Substitutions in a nanobody against phenylalanyl-tRNA synthetase subunit beta

The starting design is a 121-residue nanobody that sits against its target using CDR2, CDR3 and one face of its framework. The target is phenylalanyl-tRNA synthetase subunit beta from Microbacterium, possibly a single domain of it. All structures and changes in binding described here are computed, and none has been checked by measurement.

Target sequence: MHWRRWRSQARTRIAATGPLQSLTIAELRLSEQPLTIDPHPHRRVRAWVRFGETPARVEAIVARWTPDAVGIRFTIGGASHRCWVWLGAVETI

Starting design: EVQLVESGGGVVQPGGSLRLSCAASGFTFSTYLVYWYRQAAGIERELIASILISGRKFYVKSVKGRFTISRDNSENTMYLQMNSLRAEDTGLYYCATRKFDFREGPTDRHWGQGTLVTVSS

Predicted complex (target, then binder):
């Protein structure tokens, strides 16, 4: 019980340290490679994300992907987040 | 079957260099995404370097400028050249590979067994 509450508080503090980072348009190259969009996002993954420079490991839903990158959605402390991460930062559950 | 075997780990002094190798078999290496991960004690494996599908290379901030990922498709091998090593670089280093599948998206990675790098004086 206490450990789950401590982890939740830690992620909330990390989310407050800076803006959620996302891959840039230049990094994504969406006009140069295929983009797949899941019309009903449901697949869960574990992913490394960054708030400012602070890394966090989150459970997320895959919404879309390219050969290099994954567009994910996740929630921390009731707040919704969306970003793009490199495919190598994502682990299937 | 896809197999990955890492080698080149060892003990080195701070400021030293090591070259890690990852020999691959059971697949056509050039069609796979390639990665290096690092795992320090008590921490989950983290991605530290990759070669993107475009051929571009990605590095995390803590290793950028010091580490170089590369691949040799004719030898079915990938490498991690590690320079200016620091004590915080100590850990298990894993190579991994993944076949891209546009219908499935993120798939499971194939992992090597890991090779230990110890940076100590």
């Amino acid at each position: 019980m206490h450990w789950r509450r401590w982890r939740s508080q830690a992620r909330t503090r990390i989310a407050a340290t800076g803006p959620l980072q996302s891959l840039t348009i230049a990094e994504l190259r969406l006009s140069e490679q295929p983009l797949t969009i899941d019309p009903h996002p449901h697949r869960r993954v574990r992913a490394w994300v960054r708030f400012g420079e602070t890394p966090a490991r989150v459970e997320a839903i895959v919404a879309r992907w390219t050969p290099d990158a994954v567009g994910i959605r996740f929630t921390i402390g009731g707040a919704s987040h969306r970003c793009w991460v490199w495919l190598g930062a994502v682990e299937t559950i | 079957e896809v197999q990955l075997v890492e080698s080149g780990g060892g003990v080195v002094q701070p400021g030293g260099s090591l070259r890690l190798s990852c020999a691959a078999s059971g697949f056509t290496f050039s069609t796979y995404l390639v990665y290096w991960y690092r795992q320090a004690a008590g921490i989950e494996r983290e991605l530290i370097a990759s070669i993107l599908i475009s051929g571009r290379k990605f590095y995390v901030k803590s290793v950028k400028g010091r580490f170089t990922i590369s691949r040799d498709n004719s030898e079915n091998t990938m490498y991690l050249q590690m320079n200016s090593l620091r004590a915080e670089d100590t850990g298990l280093y894993y190579c991994a590979t993944r076949k891209f599948d546009f219908r499935e998206g993120p798939t499971d990675r194939h992992w090597g067994q890991g090779t230990l790098v110890t940076v100590s004086s």

Numbering is sequential along each chain and follows no antibody scheme. Target residues are always marked as such, and all others belong to the binder.

Y35, Y37 and L47 gather around target G88, in a short helix. CDR2 lies against target P67, D68 and W86. CDR3 makes backbone hydrogen bonds to target T36, R43 and W65 and covers a nonpolar patch formed by target V62, V70, L87 and V90. Each candidate is made from the running best, initially this design, and compared with it.

1. L52 in CDR2 rests against target D68 and W86, while P106 in CDR3 covers the nonpolar patch and makes a backbone hydrogen bond to target R43. Is L52K+P106Y an upgrade over the running best for binding? Prediction: No, it's a large downgrade. The candidate cannot be placed reliably on the target. Tyrosine may be too big for the space proline fills, but the two substitutions cannot be judged separately.

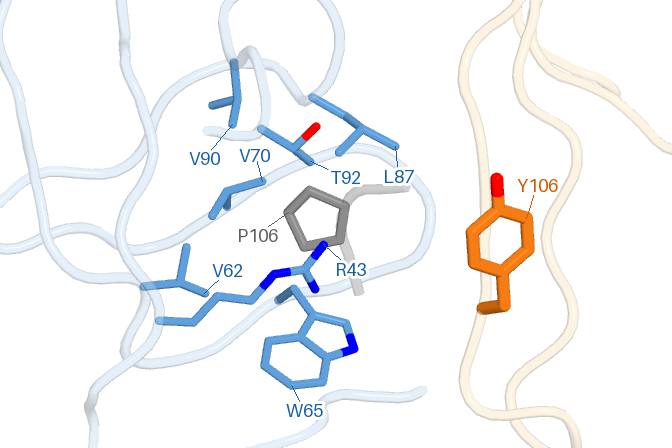
P106Y laid onto the earlier design's pose, with the old side chain gray, the new one orange and target residues including V62, V70, L87 and V90 blue. Dashes in these pictures mark polar contacts in a single prediction; only those that persist from model to model count as bonds in the text.

2. If we introduce L52N alone, replacing the leucine that touches target D68 and W86, should we expect the binder to improve? Prediction: No, expect no meaningful change. N52 hydrogen-bonds to target D68 but leaves target W86, and neighboring I53 loses its contacts with target P67 and D68. The gain and the losses may cancel, and leucine stays.

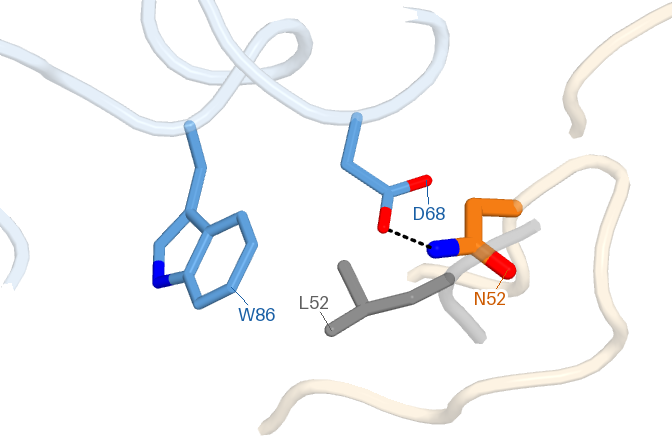
L52N beside target D68 and W86.

3. R56 in CDR2 lies close to another positive charge, target R29. Does R56Q make a better or a worse binder? Prediction: Neither; it stays comparable. Q56 has no lasting contact with the target, and S54 loses its hydrogen bond to target R29. Any relief from repulsion seems small or offset by that loss, and arginine stays.

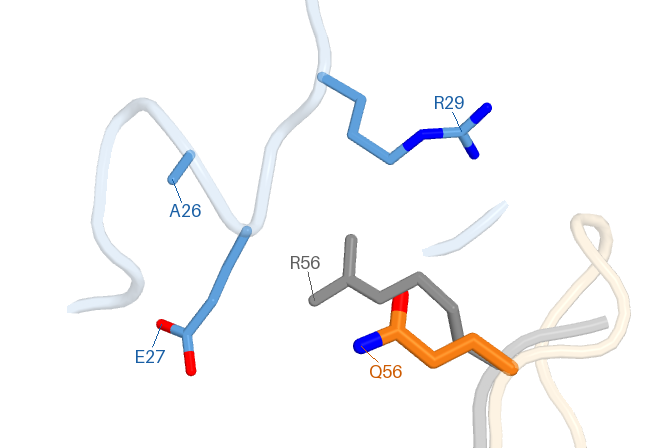
R56Q with target A26, E27 and R29.

4. F100 in CDR3 leans on target T66 and P67, and L52 on target D68 and W86. Is L52R+F100Y an upgrade over the running best? Prediction: No, it's a downgrade. The modelled placement is too uncertain to read contacts from, so the cause could be the long, charged arginine, the added hydroxyl or both.

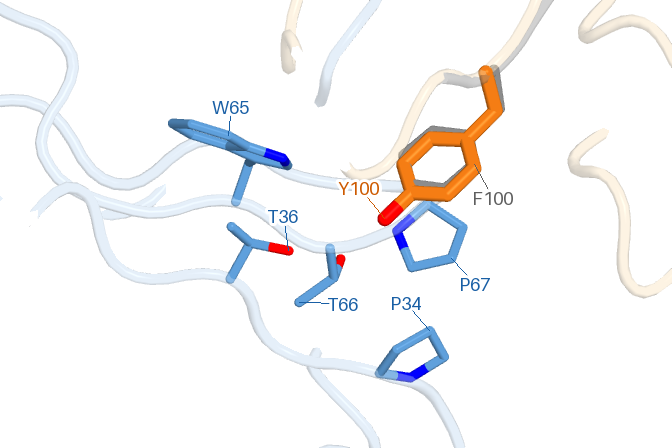
F100Y with target P34, T36, W65, T66 and P67.

5. F58 in CDR2 lies against target W86, a strand residue. If we introduce F58Y, should we expect the binder to improve? Prediction: Yes, improvement is expected, and this becomes the running best. Y58 keeps the same aromatic contact. Its hydroxyl may suit a partly exposed position, but no new contact explains the gain.

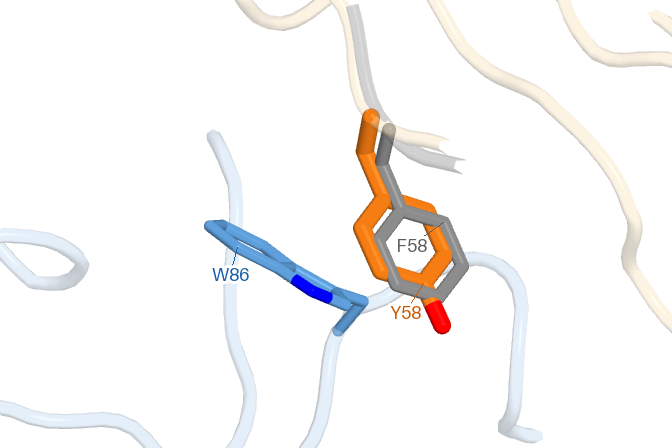
F58Y beside target W86.

6. G105 in CDR3 only grazes target R43 and W65. Does G105Q make a better or a worse binder? Prediction: A much worse binder. No dependable model of the complex emerges. Glycine sits between E104 and P106, whose backbones bond to target R43, so a side chain here plausibly disturbs a close-fitting stretch of loop.

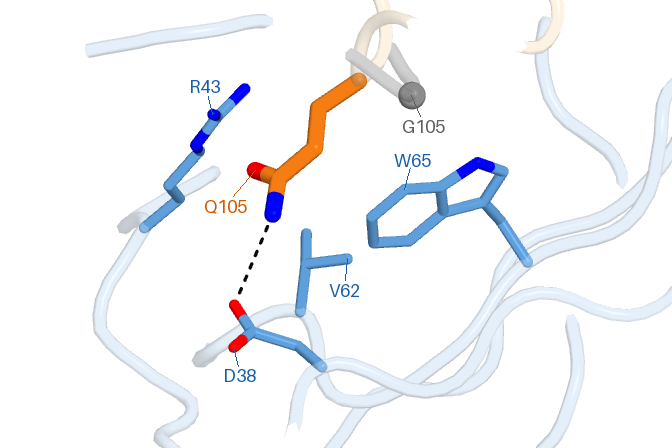
G105Q with target D38, R43, V62 and W65.

7. In the running best, F100 contacts target W65, T66 and P67. Is F100H an upgrade for binding? Prediction: No, it's a sideways move. H100 stays against target P67 and hydrogen-bonds to its backbone, but gives up the other packing, and F102 loses its backbone bond to target T36. The exchange appears roughly even, and phenylalanine stays.

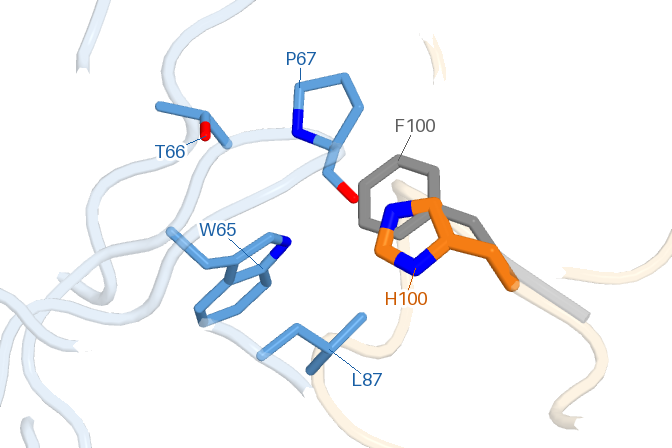
F100H with target W65, T66, P67 and L87.

8. If we introduce G105I, putting a branched nonpolar side chain where glycine skims target R43 and W65, should we expect improvement? Prediction: No, expect a decline. I105 reaches target V62 and W65, E46 gains a salt bridge to target R50, and R109 bonds to the backbone of target V90. However, E104 and P106 lose their backbone bonds to target R43, and P106 leaves target V70. The original fit of the loop seems to be worth more than the added contacts.

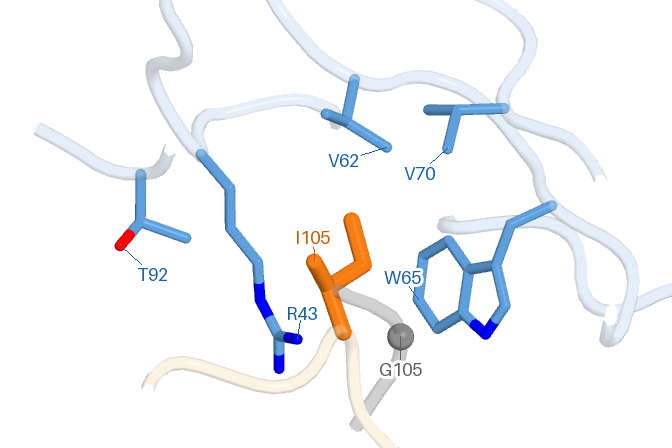
G105I with target R43, V62, W65, V70 and T92.

9. L52 touches target D68 and W86, and F100 spans target W65 to P67. Does L52D+F100R make a better or a worse binder? Prediction: A much worse binder. Its position on the target is unresolved. Aspartate could repel target D68, and arginine could be a poor replacement for a packed ring, but neither effect is isolated.

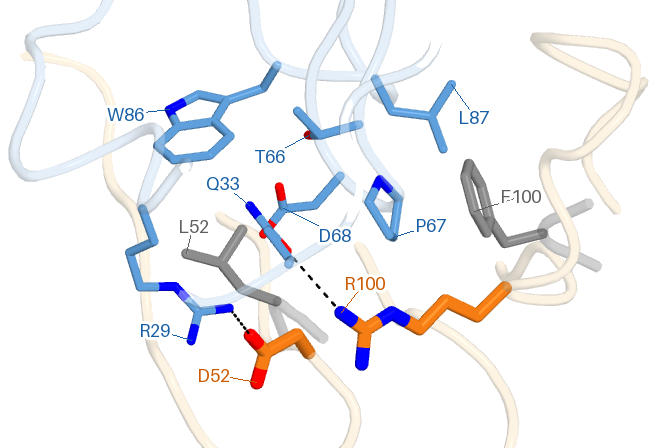
L52D+F100R with target residues including T66, P67, D68 and W86.

10. Is R56W, which swaps the positive charge near target R29 for a large aromatic ring, an upgrade over the running best? Prediction: No, it's a downgrade. Tryptophan can stack against arginine, but W56 makes only glancing contact with target R29. It may add bulk with little to pack against, though the contacts do not settle the cause.

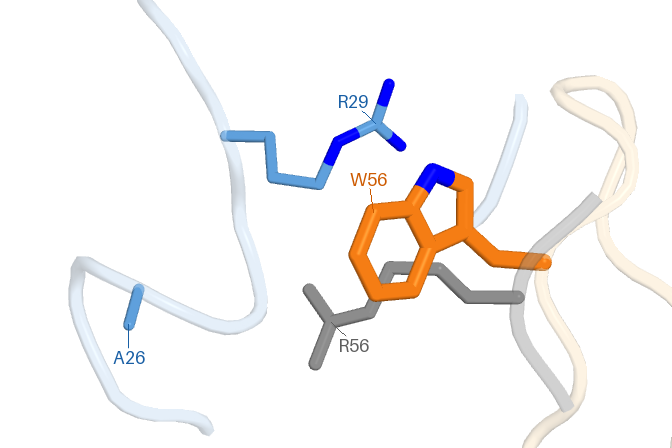
R56W with target A26 and R29.

11. I53 in CDR2 rests on target P67 and D68 and makes a backbone hydrogen bond to the latter. If we introduce I53K, should we expect improvement? Prediction: No, expect no meaningful change. K53 keeps the backbone bond and the contact with target P67, but forms no salt bridge with target D68. The charge apparently adds little, and the substitution is not carried forward.

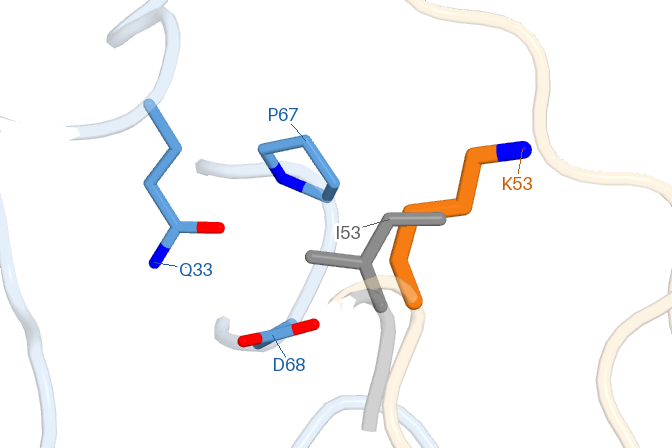
I53K with target Q33, P67 and D68.

12. Does I53Y, replacing the same isoleucine against target P67 and D68, make a better or a worse binder? Prediction: A better binder, and the new running best. Y53 keeps the packing against target P67 and the backbone bond to target D68, while S54 gains backbone and side-chain hydrogen bonds to that aspartate. Aromatic rings often pack well on proline, and this one may also seat CDR2 more favorably.

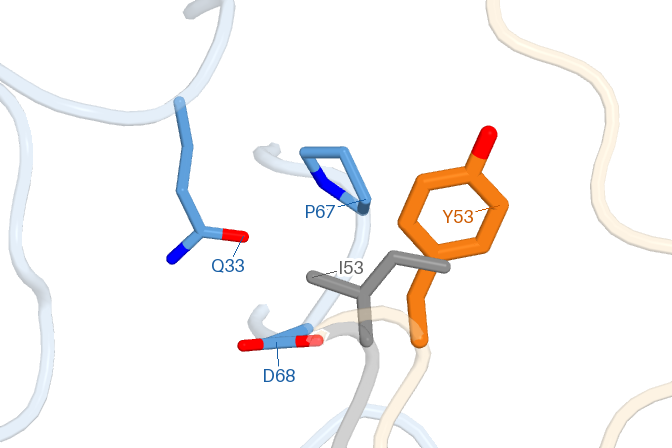
I53Y with target Q33, P67 and D68.

13. With Y53 in place, G105 still lies only lightly against target R43 and W65. Is G105I an upgrade in this setting? Prediction: No, it's a downgrade. I105 presses against target R43, V62 and W65, but E104 and P106 again lose their backbone bonds to target R43, and P106 leaves target V62. The repeated loss supports the idea that this loop needs glycine's small size or flexibility.

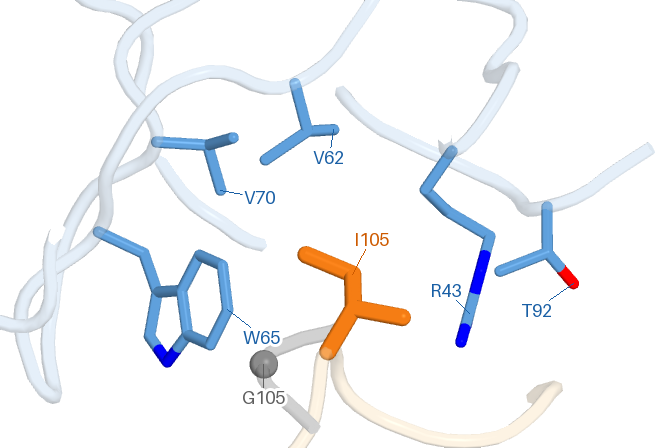
G105I among target R43, V62, W65, V70 and T92.

14. S54 in CDR2 now hydrogen-bonds to target D68, and R103 in CDR3 just brushes target W65. If we introduce S54K+R103F, should we expect improvement? Prediction: Yes, improvement is expected, and both substitutions join the running best. K54 has no steady partner, and F103 remains at the fringe of target W65. Y53 gains packing against target Q33 and P34, while R56 loses a salt bridge to target D68 and P106 loses contact with target V62. The wider reach of Y53 may outweigh the losses, but this candidate alone cannot assign the credit to either substitution.

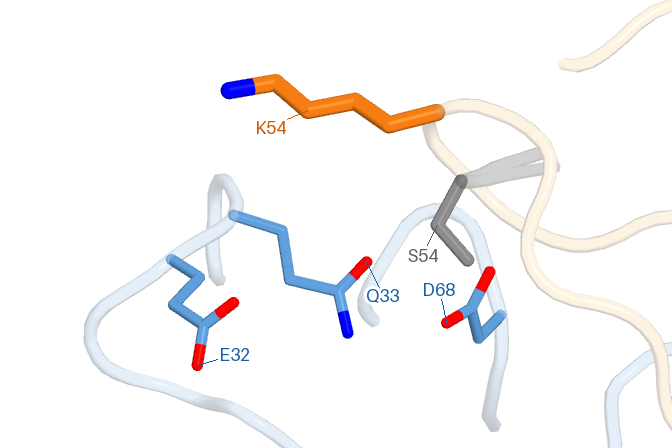
S54K with target E32, Q33 and D68.

15. E104 in CDR3 meets target R43 through a backbone hydrogen bond. Does E104R make a better or a worse binder? Prediction: A better binder, which becomes the running best. R104 keeps the same bond, which probably explains why a charge reversal is tolerated beside an arginine. The contacts do not explain why it helps.

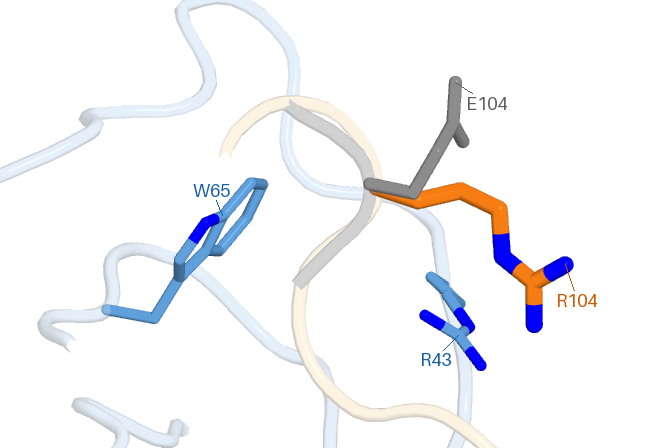
E104R with target R43 and W65.

16. Y58 lies against target W86, while P106 covers target V70, L87 and V90 and bonds through its backbone to target R43. Is Y58F+P106V an upgrade over the running best? Prediction: No, it's a large downgrade. Both new residues keep the packing, but the backbone bonds from position 106 to target R43 and from F102 to target T36 disappear. R109 gains a bond to the backbone of target V90 and a salt bridge to target E91, without rescuing the result. Y58F undoes the gain of candidate 5, and losing proline's rigidity may loosen CDR3, so both could contribute.

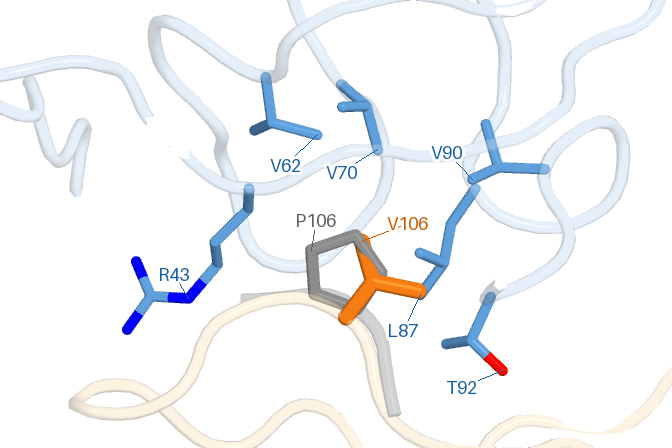
P106V with target residues including R43, V70, L87 and V90.

17. R109 in CDR3 hydrogen-bonds to the backbone of target G88 and lies along target E91. If we introduce R109F, should we expect improvement? Prediction: No, expect a steep decline. F109 touches both residues but cannot make the hydrogen bond, and Y37 loses its packing against target G88. New bonds from R45 to target W48 and from R56 to target E27 and D68 do not compensate. A site with a backbone carbonyl and a nearby acid probably favors a positively charged hydrogen-bond donor.

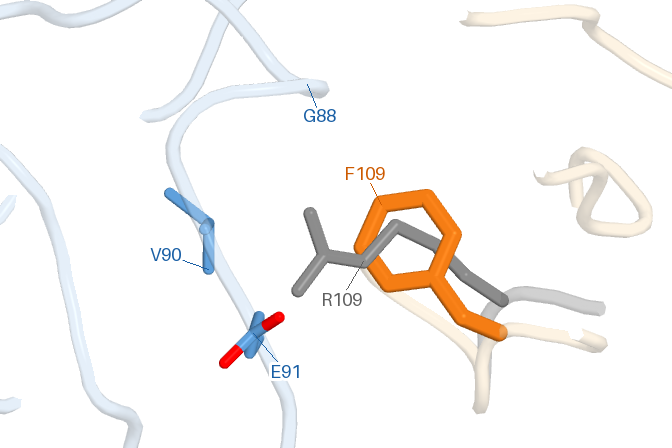
R109F with target G88, V90 and E91.

18. K54 has only a faint contact with target E32. Does K54S, which restores the starting residue, make a better or a worse binder? Prediction: A worse binder. S54 regains its hydrogen bonds to target D68, R56 bonds to the backbone of target E27, and R109 forms a salt bridge with target E91. However, Y53 leaves target Q33 and P34, and Y37 loses its packing against target G88. This single reversal suggests that lysine contributes to the gain in candidate 14, perhaps by letting Y53 reach that target loop.

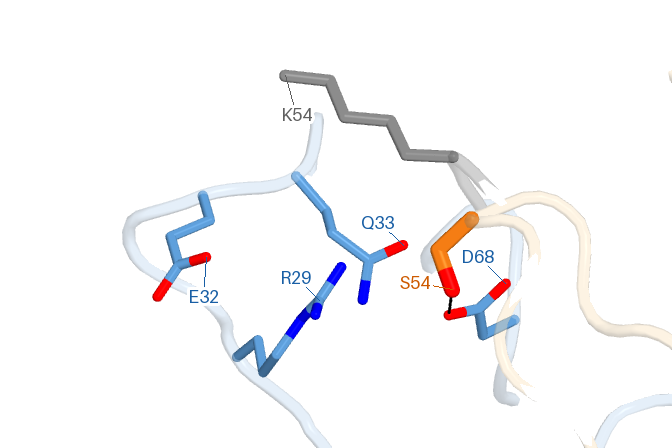
K54S with target R29, E32, Q33 and D68.

The best design overall is candidate 15, which carries I53Y+S54K+F58Y+R103F+E104R. It is predicted to bind far better than the starting design, and its interface is modelled with confidence.

Final design: EVQLVESGGGVVQPGGSLRLSCAASGFTFSTYLVYWYRQAAGIERELIASILYKGRKYYVKSVKGRFTISRDNSENTMYLQMNSLRAEDTGLYYCATRKFDFFRGPTDRHWGQGTLVTVSS

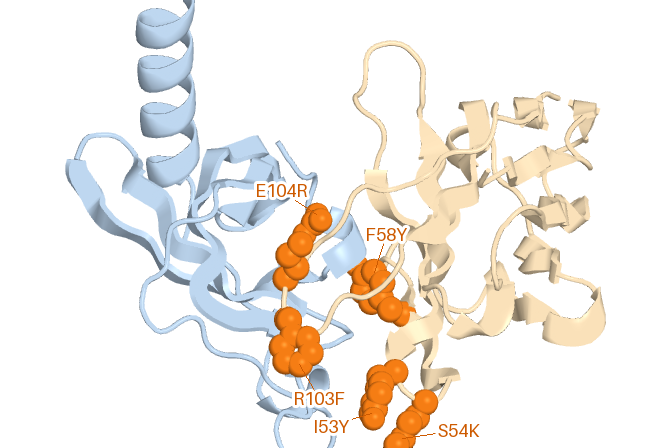
The whole final complex, with the target pale blue, the binder pale orange and the side chains that differ from the start shown as orange spheres.

Against this target, the predictions favor a CDR3 that keeps its backbone hydrogen bonds to target T36, R43 and W65. Glycine at 105 and proline at 106 appear to suit that fit, with proline covering target V70, L87 and V90, although it is only ever replaced alongside another substitution. Position 100 accepts phenylalanine or histidine against target P67. Arginine is favored over glutamate at 104 and strongly over phenylalanine at 109, beside target G88 and E91.

In CDR2, the predictions favor tyrosine at 53 against target Q33, P34 and P67, lysine next to it at 54, and tyrosine at 58 against target W86. Leucine or asparagine serves at 52, and arginine or glutamine at 56. The modelled interface also rests on residues that no candidate varies: Y35, Y37 and L47 around target G88, E44 at target R57, R98 at the backbone of target L87 and V90, F102 at target T36 and W65, and D108 at target T92. The separate value of F103 is unknown.

The predictions argue against glutamine or isoleucine at 105, tryptophan at 56 and phenylalanine at 109. Every candidate with a charge at 52 also fares worse, though each carries a second substitution. Above all, extra side-chain contacts appear to be a poor trade when they cost CDR3 its backbone bonds to target R43.